User: The target is a HEAT repeat domain-containing protein from Verrucomicrobiales: MSLWRREASERLPELQNIIASRLVDSPMMLWIELNIKFEKLSKSQPPPIDLLRRIWRYCEWSLQHGSPEVQTAAALGFCEHLIQTPERAALLPQIMSSADYIGLRKLMEYHHSPAEVDEWSRKLWPKRIGR

The starting design is an 83-residue minibinder: MSEREKYLRRRLRFLLLLLAEVFRDQMEVDRRQARLSSSGSNSDDVKIRKEELNEEEERLKEEYDALWAIFMAVRERLKEVTK

Co-folded model of the target and the binder:
């Protein structure tokens, strides 16, 4: 079993049906399926914040410790889509830090204008006005 | 595995390679844009280079969007075949 699949199984045991699926034969297919699941989970009532947070932490692992293929898969399949819908965007403060969001800015800009990315940042992490 | 499934998996792998290439090109354009911005120059030559990079950035976005749409359509077909 590849390292990325083993890591996913350990971090995301609830999603073993996705991780072990015949459809998921590459890191890219995994991240596509995880992004689709992330979107669905974000619309749940209540959203499962712990699981969503663990998907983000697996993304961090993928970006920091994955092979170039795994890094590309996480970036293209997941990070570019963080603000894809209002429902998932609204949850980001419970899942990641403002610094995490800012670090992914260029990836989100492949699908969204810089103004849209900035507007979400201000809405999600309102700063104390002291400048 | 059916011949249809083998075909769709080959298409997905090829589309993944194309998407990865576009992604790398987008990162290179980003790096060049950052270097021009950090130069502090507003010469006509720098303005022309910035315009060229903006045009390439837009072209890459269009290419990416087209490839992504095809990729997702093929993925949906593969899901139906592997049901």
């Amino acid at each position: 079993m590849s390292l990325w699949r083993r890591e996913a199984s350990e971090r995301l045991p609830e999603l073993q049906n996705i991780i072990a699926s015949r459809l998921v034969d590459s890191p890219m297919m995994l991240w596509i399926e995880l992004n689709i699941k992330f979107e669905k989970l974000s619309k749940s009532q209540p959203p499962p914040i712990d699981l969503l947070r663990r998907i983000w932490r697996y993304c961090e692992w993928s970006l920091q410790h994955g092979s170039p293929e795994v890094q590309t898969a996480a970036a293209l399949g997941f990070c570019e889509h963080l603000i894809q819908t209002p429902e998932r965007a609204a949850l980001l403060p419970q899942i990641m830090s403002s610094a995490d969001y800012i670090g992914l800015r260029k990836l989100m800009e492949y699908h969204h204008s810089p103004a849209e990315v900035d507007e979400w940042s201000r809405k999600l992490w309102p700063k104390r006005i002291g400048r | 595995m059916s011949e249809r499934e083998k075909y769709l998996r080959r298409r997905l792998r090829f589309l993944l390679l194309l998407l990865a290439e576009v992604f790398r090109d987008q990162m290179e354009v980003d790096r060049r844009q950052a270097r021009l911005s950090s130069s502090g120059s507003n010469s006509d030559d720098v303005k022309i280079r910035k315009e060229e990079l903006n045009e390439e950035e837009e072209r890459l976005k269009e290419e990416y969007d087209a490839l992504w749409a095809i990729f997702m359509a093929v993925r949906e077909r593969l899901k139906e075949v592997t049901k």

What is the site like?

Model: It is mostly helical. The target offers hydrophobic side chains such as M28, M29, I32, L76 and Y110, charged ones such as E33, E80, K106 and E109, and a loop bearing R22, L23 and D25. Every structure and outcome here is a prediction, with no measurement behind it.

User: The first round changes the binder's second helix with Y64->E. What happens?

Model: The starting design has no reliable pose, so Y64 has no assignable partners. The change is predicted to impair binding. The variant cannot be placed reliably either, leaving no contacts to explain the result, and the start remains the current lead.

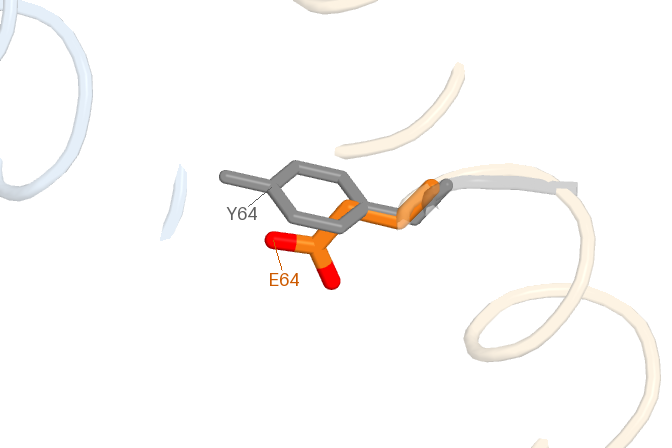
Y64->E is shown with the old binder laid onto the new pose, the old side chain gray and the new orange; target residues, blue in close-ups, are too distant to appear. Here and below, any dashes link polar atoms that lie close in one sampled model; the discussion ignores those that don't recur across predictions.

User: What about L12->F in the first helix?

Model: L12 likewise has no assignable partners. Predicted affinity is far higher, and this becomes the current lead. The binder now has a defined pose, with F12 against target M28, M29 and I32. The larger ring probably fills this hydrophobic patch better than leucine.

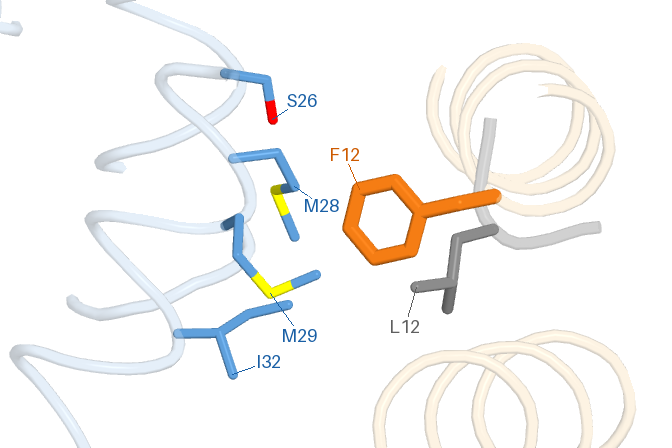
L12->F is shown with target S26, M28, M29 and I32.

User: And R9->H, in the same helix?

Model: R9 forms a salt bridge with target D25 and hydrogen-bonds to the backbone of R22 and L23, despite R22's nearby positive charge. Histidine is strongly disfavored by the calculation. The pose becomes uncertain, perhaps because a shorter, mostly neutral side chain cannot hold that loop.

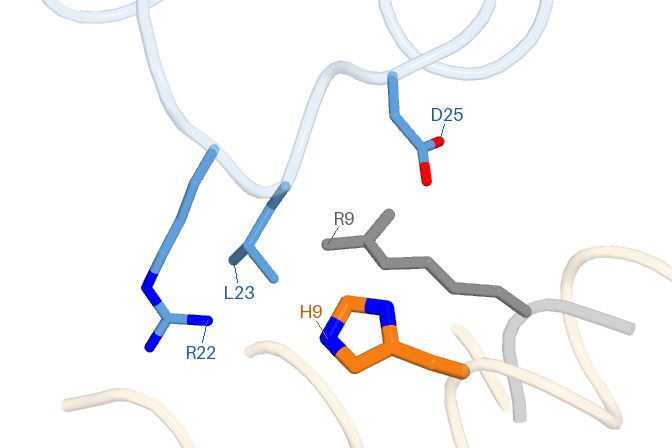
R9->H is shown with target R22, L23 and D25.

User: How does R75->L fare?

Model: R75, in the second helix, lies against target M29 and I32 and pairs with E33. The variant is predicted to bind far more weakly and has no dependable pose. Leucine preserves hydrophobic character but likely lacks the charge and reach needed here.

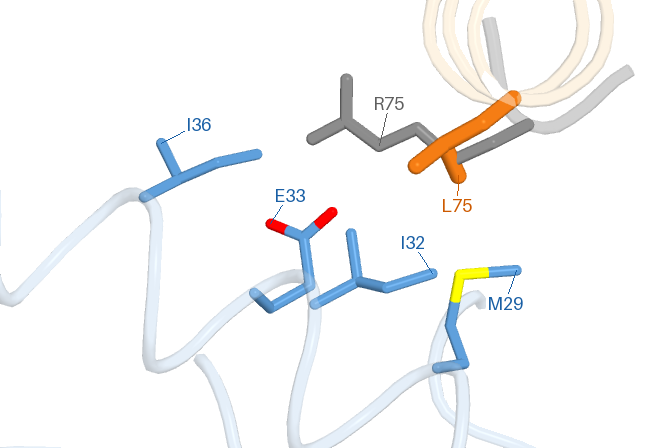
R75->L is shown with target M29, I32, E33 and I36.

User: What does Y64->L do?

Model: In the current lead, Y64 touches target L76 and H111 and hydrogen-bonds to E80. Leucine underperforms badly in silico. No clear pose emerges, which may reflect losing both the ring and the hydrogen bond donor.

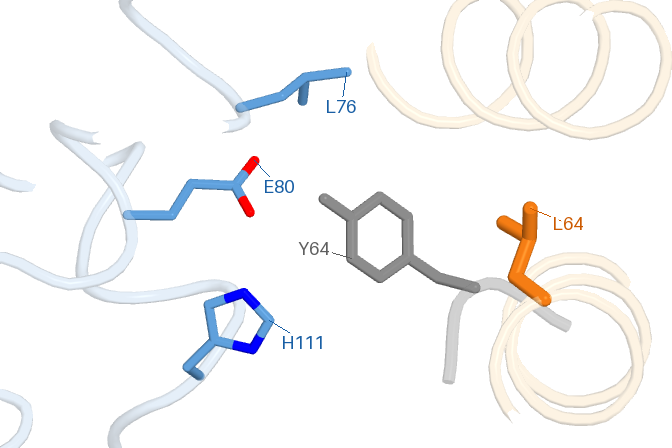
Y64->L, laid onto the earlier design's pose, is shown with target L76, E80 and H111.

User: And T82->L, near the binder's C-terminus?

Model: T82 rests against target R22 and L23. Predicted affinity is lower with leucine. It keeps those partners, and binder W68 and L78 gain packing, but F12 loses target M28 and I32, and R9 loses its bond to L23. The extra bulk may shift the binder off more useful contacts.

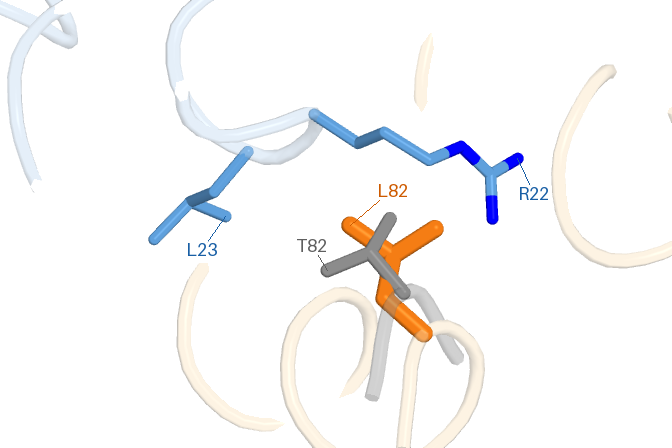
T82->L is shown with target R22 and L23.

User: What happens with R9->M?

Model: R9 holds the target loop through D25 and the backbone of R22 and L23. Methionine is predicted to impair binding severely, leaving the pose unresolved. A long, flexible side chain apparently cannot stand in for arginine's charge and hydrogen bonds.

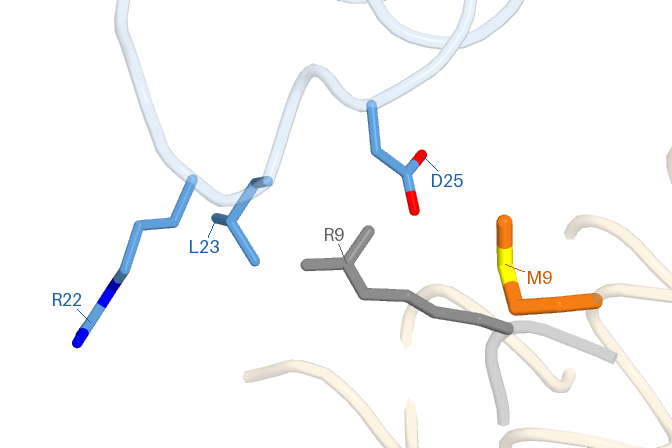
R9->M is shown with target R22, L23 and D25.

User: How about L16->M?

Model: L16, in the first helix, contacts target M28. Predicted affinity is essentially unchanged, so the current lead keeps leucine. Methionine meets the same partner, suggesting that either hydrophobic side chain serves.

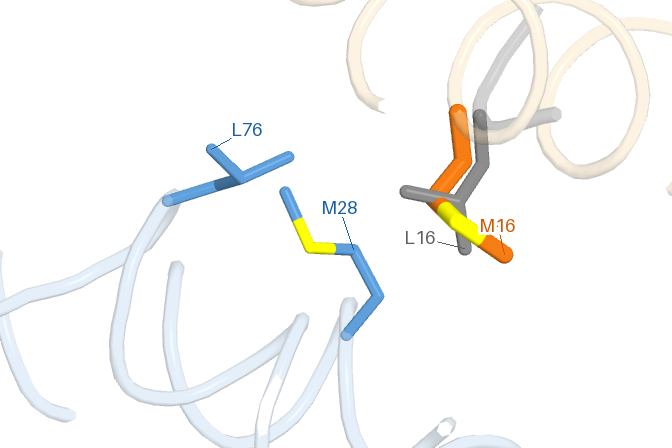
L16->M is shown with target M28 and L76.

User: This round combines Y64->H and D65->H. What follows?

Model: Y64 contacts target L76, E80 and H111, while D65 has no consistent partner. The pair outperforms the current lead in silico, and both changes carry forward. H64 keeps the E80 hydrogen bond and meets Y110, while H65 bonds to the Y110 backbone and touches H111. Binder L19 and W68 also reach target L76. The histidines may fit this partly polar surface better, though neither can be credited alone.

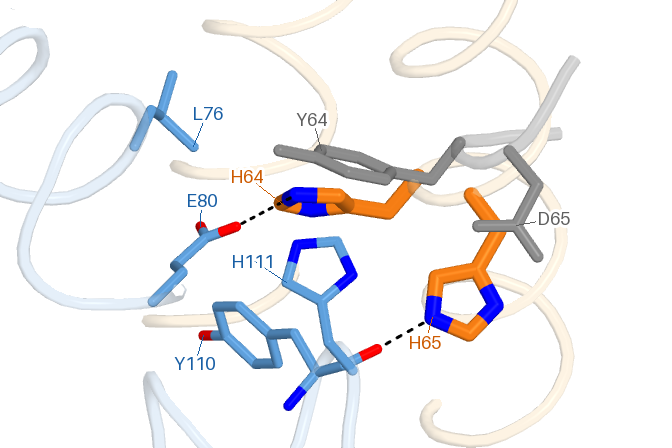
Y64->H and D65->H are shown with target L76, E80, Y110 and H111.

User: What about F12->L with F23->E?

Model: F12 covers target M28, M29 and I32, and F23, further along the first helix, sits among A75, L76, L107 and Y110. Predicted affinity is far lower, with no trustworthy pose. Undoing the earlier gain and putting a charge into a hydrophobic patch could both contribute.

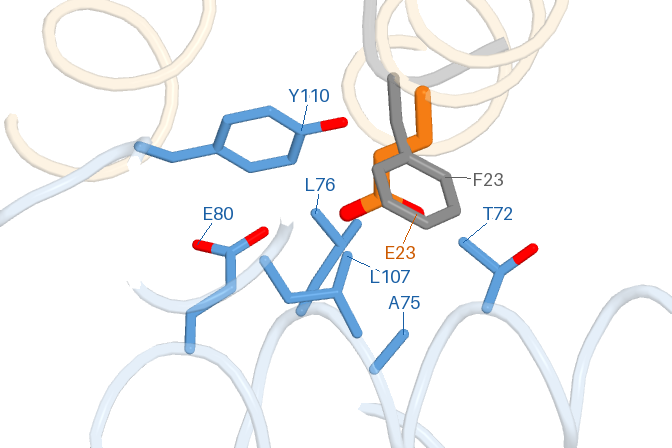
F23->E, laid onto the earlier design's pose, is shown with target T72, A75, L76, E80, L107 and Y110.

User: And E57->R with F71->P, both in the second helix?

Model: E57 forms a salt bridge with target K106, and F71 lies against M28 and I32. The pair is heavily disfavored by the calculation. R57 pairs with target E109 instead, and P71 makes no lasting contact. Despite added packing by W68 and R75, binder F12, D30 and H65 lose interactions. Proline probably distorts the helix, but its effect is not isolated.

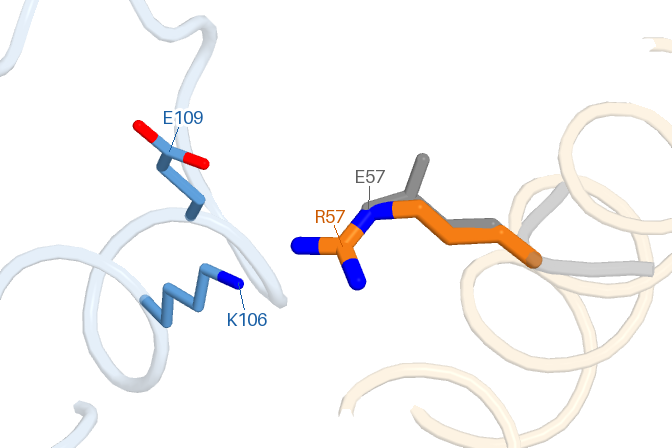
E57->R is shown with target K106 and E109.

User: How does R9->Y do?

Model: R9 currently pairs with target D25 and bonds to the R22 backbone. The variant is predicted to bind much more weakly and cannot be placed with confidence. Histidine, methionine and tyrosine all fall short, suggesting that this loop favors arginine's charged, hydrogen-bonding tip.

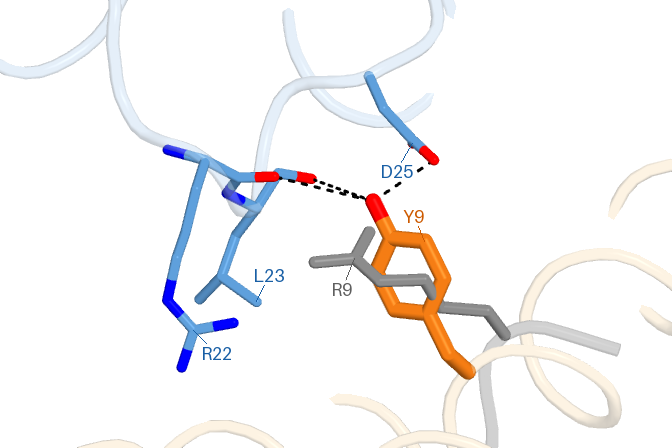
R9->Y is shown with target R22, L23 and D25.

User: What comes of L78->F?

Model: L78, late in the second helix, only grazes target L23 and M29. Phenylalanine underperforms by a wide margin in silico. It settles against L23, but binder F12 loses M28 and I32. As at position 82, bulk near the loop may unseat the neighboring packing.

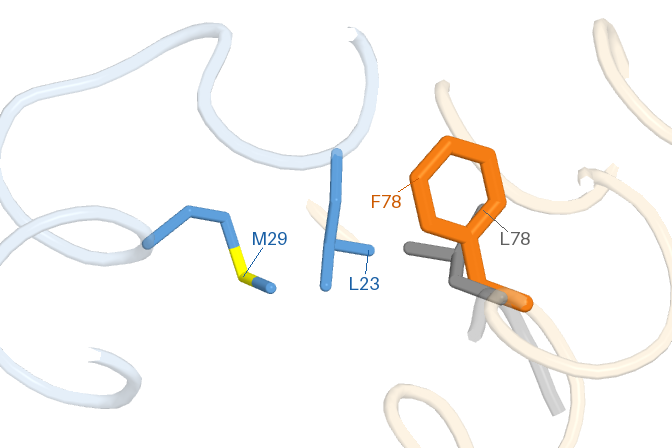
L78->F is shown with target L23 and M29.

User: And H65->W?

Model: H65 bonds to the target's Y110 backbone and touches H111. Predicted binding is about the same, so histidine stays. Tryptophan retains the H111 contact without the hydrogen bond, so that bond may be dispensable, or the larger ring may compensate.

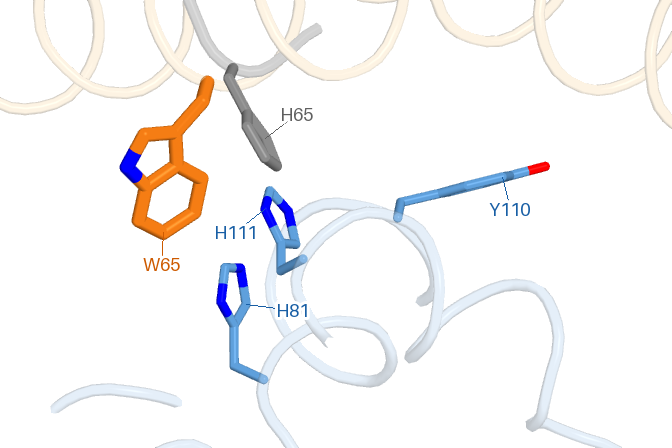
H65->W is shown with target H81, Y110 and H111.

User: What about E5->F with F23->Y, in the first helix?

Model: E5 forms a salt bridge with target R22, and F23 nestles among A75, L76, L107 and Y110. Together the changes are predicted to impair binding greatly. F5 lies against R22, Y23 keeps the old partners and adds T72, and binder H64 gains packing against E80 while H65 loses its backbone bond. The lost salt bridge or a buried hydroxyl could be responsible; this round cannot separate them.

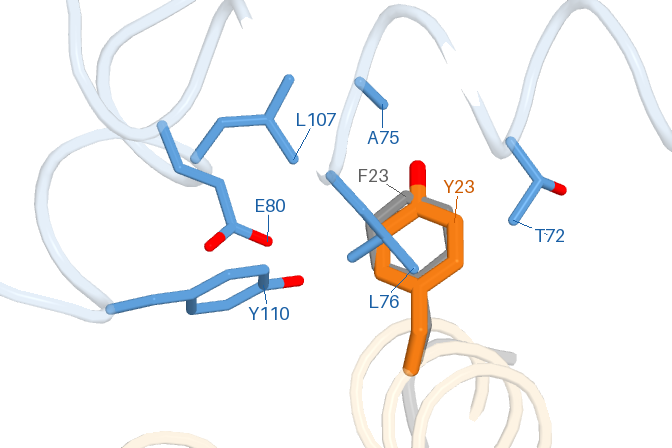
F23->Y is shown with target T72, A75, L76, E80, L107 and Y110.

User: How does Q26->P fare?

Model: Q26, in the first helix, leans on target Y110. Predicted affinity is much lower, and the pose becomes uncertain. Proline lacks the backbone hydrogen bond donor that a helix uses, so it likely disrupts this stretch.

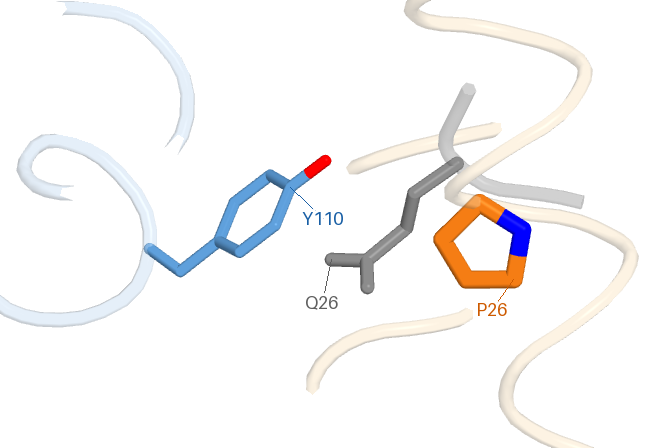
Q26->P, laid onto the earlier design's pose, is shown with target Y110.

User: And Q26->Y?

Model: Again the starting point is Q26 against target Y110. Tyrosine is predicted to improve binding and joins the current lead. It contacts both Y110 and K106 and hydrogen-bonds to the K106 backbone. Binder Q33 also bonds to K106, although L19 leaves target L76 and E57 nears the like-charged E109. A broad ring with a polar tip plausibly suits this spot by combining packing with hydrogen bonding.

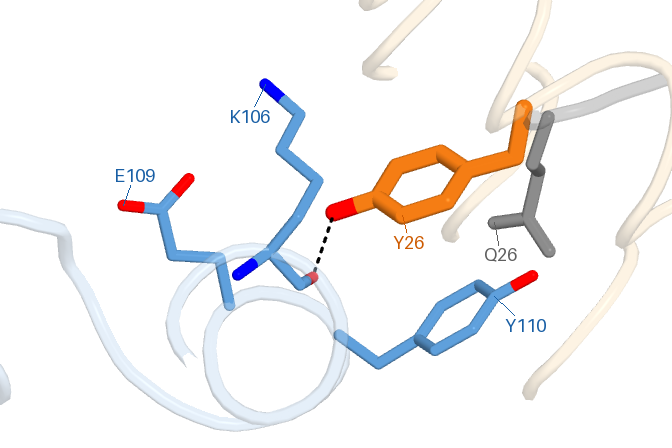
Q26->Y is shown with target K106, E109 and Y110.

User: Which design comes out best overall?

Model: The one carrying L12->F, Q26->Y, Y64->H and D65->H. It has a confidently modelled interface and is predicted to bind far more tightly than the start.

Its sequence is: MSEREKYLRRRFRFLLLLLAEVFRDYMEVDRRQARLSSSGSNSDDVKIRKEELNEEEERLKEEHHALWAIFMAVRERLKEVTK

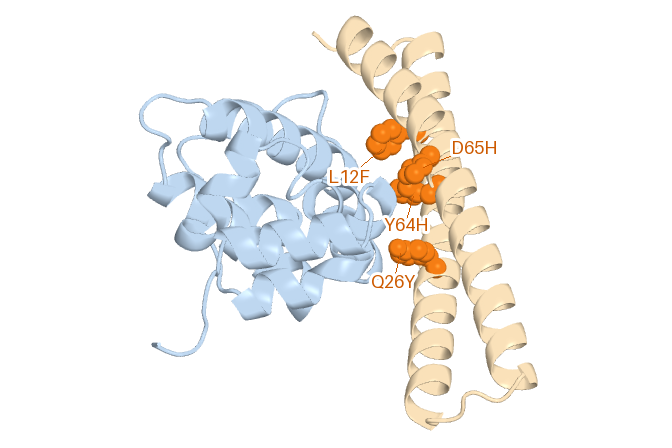
The whole final complex is shown with the target pale blue, the binder pale orange and the side chains that differ from the start as orange spheres.

User: What does this target want from a binder?

Model: The predictions favor aromatic packing flanked by matched charges. Binder F12 covers target M28, M29 and I32, with the clearest support from a single change. F23, W68 and F71 extend the modelled hydrophobic contact, though none is tested alone. Arginine is favored at position 9, facing target D25 and the loop backbone, and at 75, facing E33.

Toward target E80, K106 and Y110, the calculation favors rings that can hydrogen-bond: tyrosine at 26 and, as a pair, histidines at 64 and 65. Position 65 also tolerates tryptophan, and 16 accepts leucine or methionine.

The predictions argue against replacing either arginine, putting leucine or glutamate at 64, adding bulk at 78 or 82, and placing proline within the helices. Less certainly, since the evidence comes from paired changes, they favor keeping position 23 nonpolar and preserving the salt bridges from binder E5 and E57 to target R22 and K106.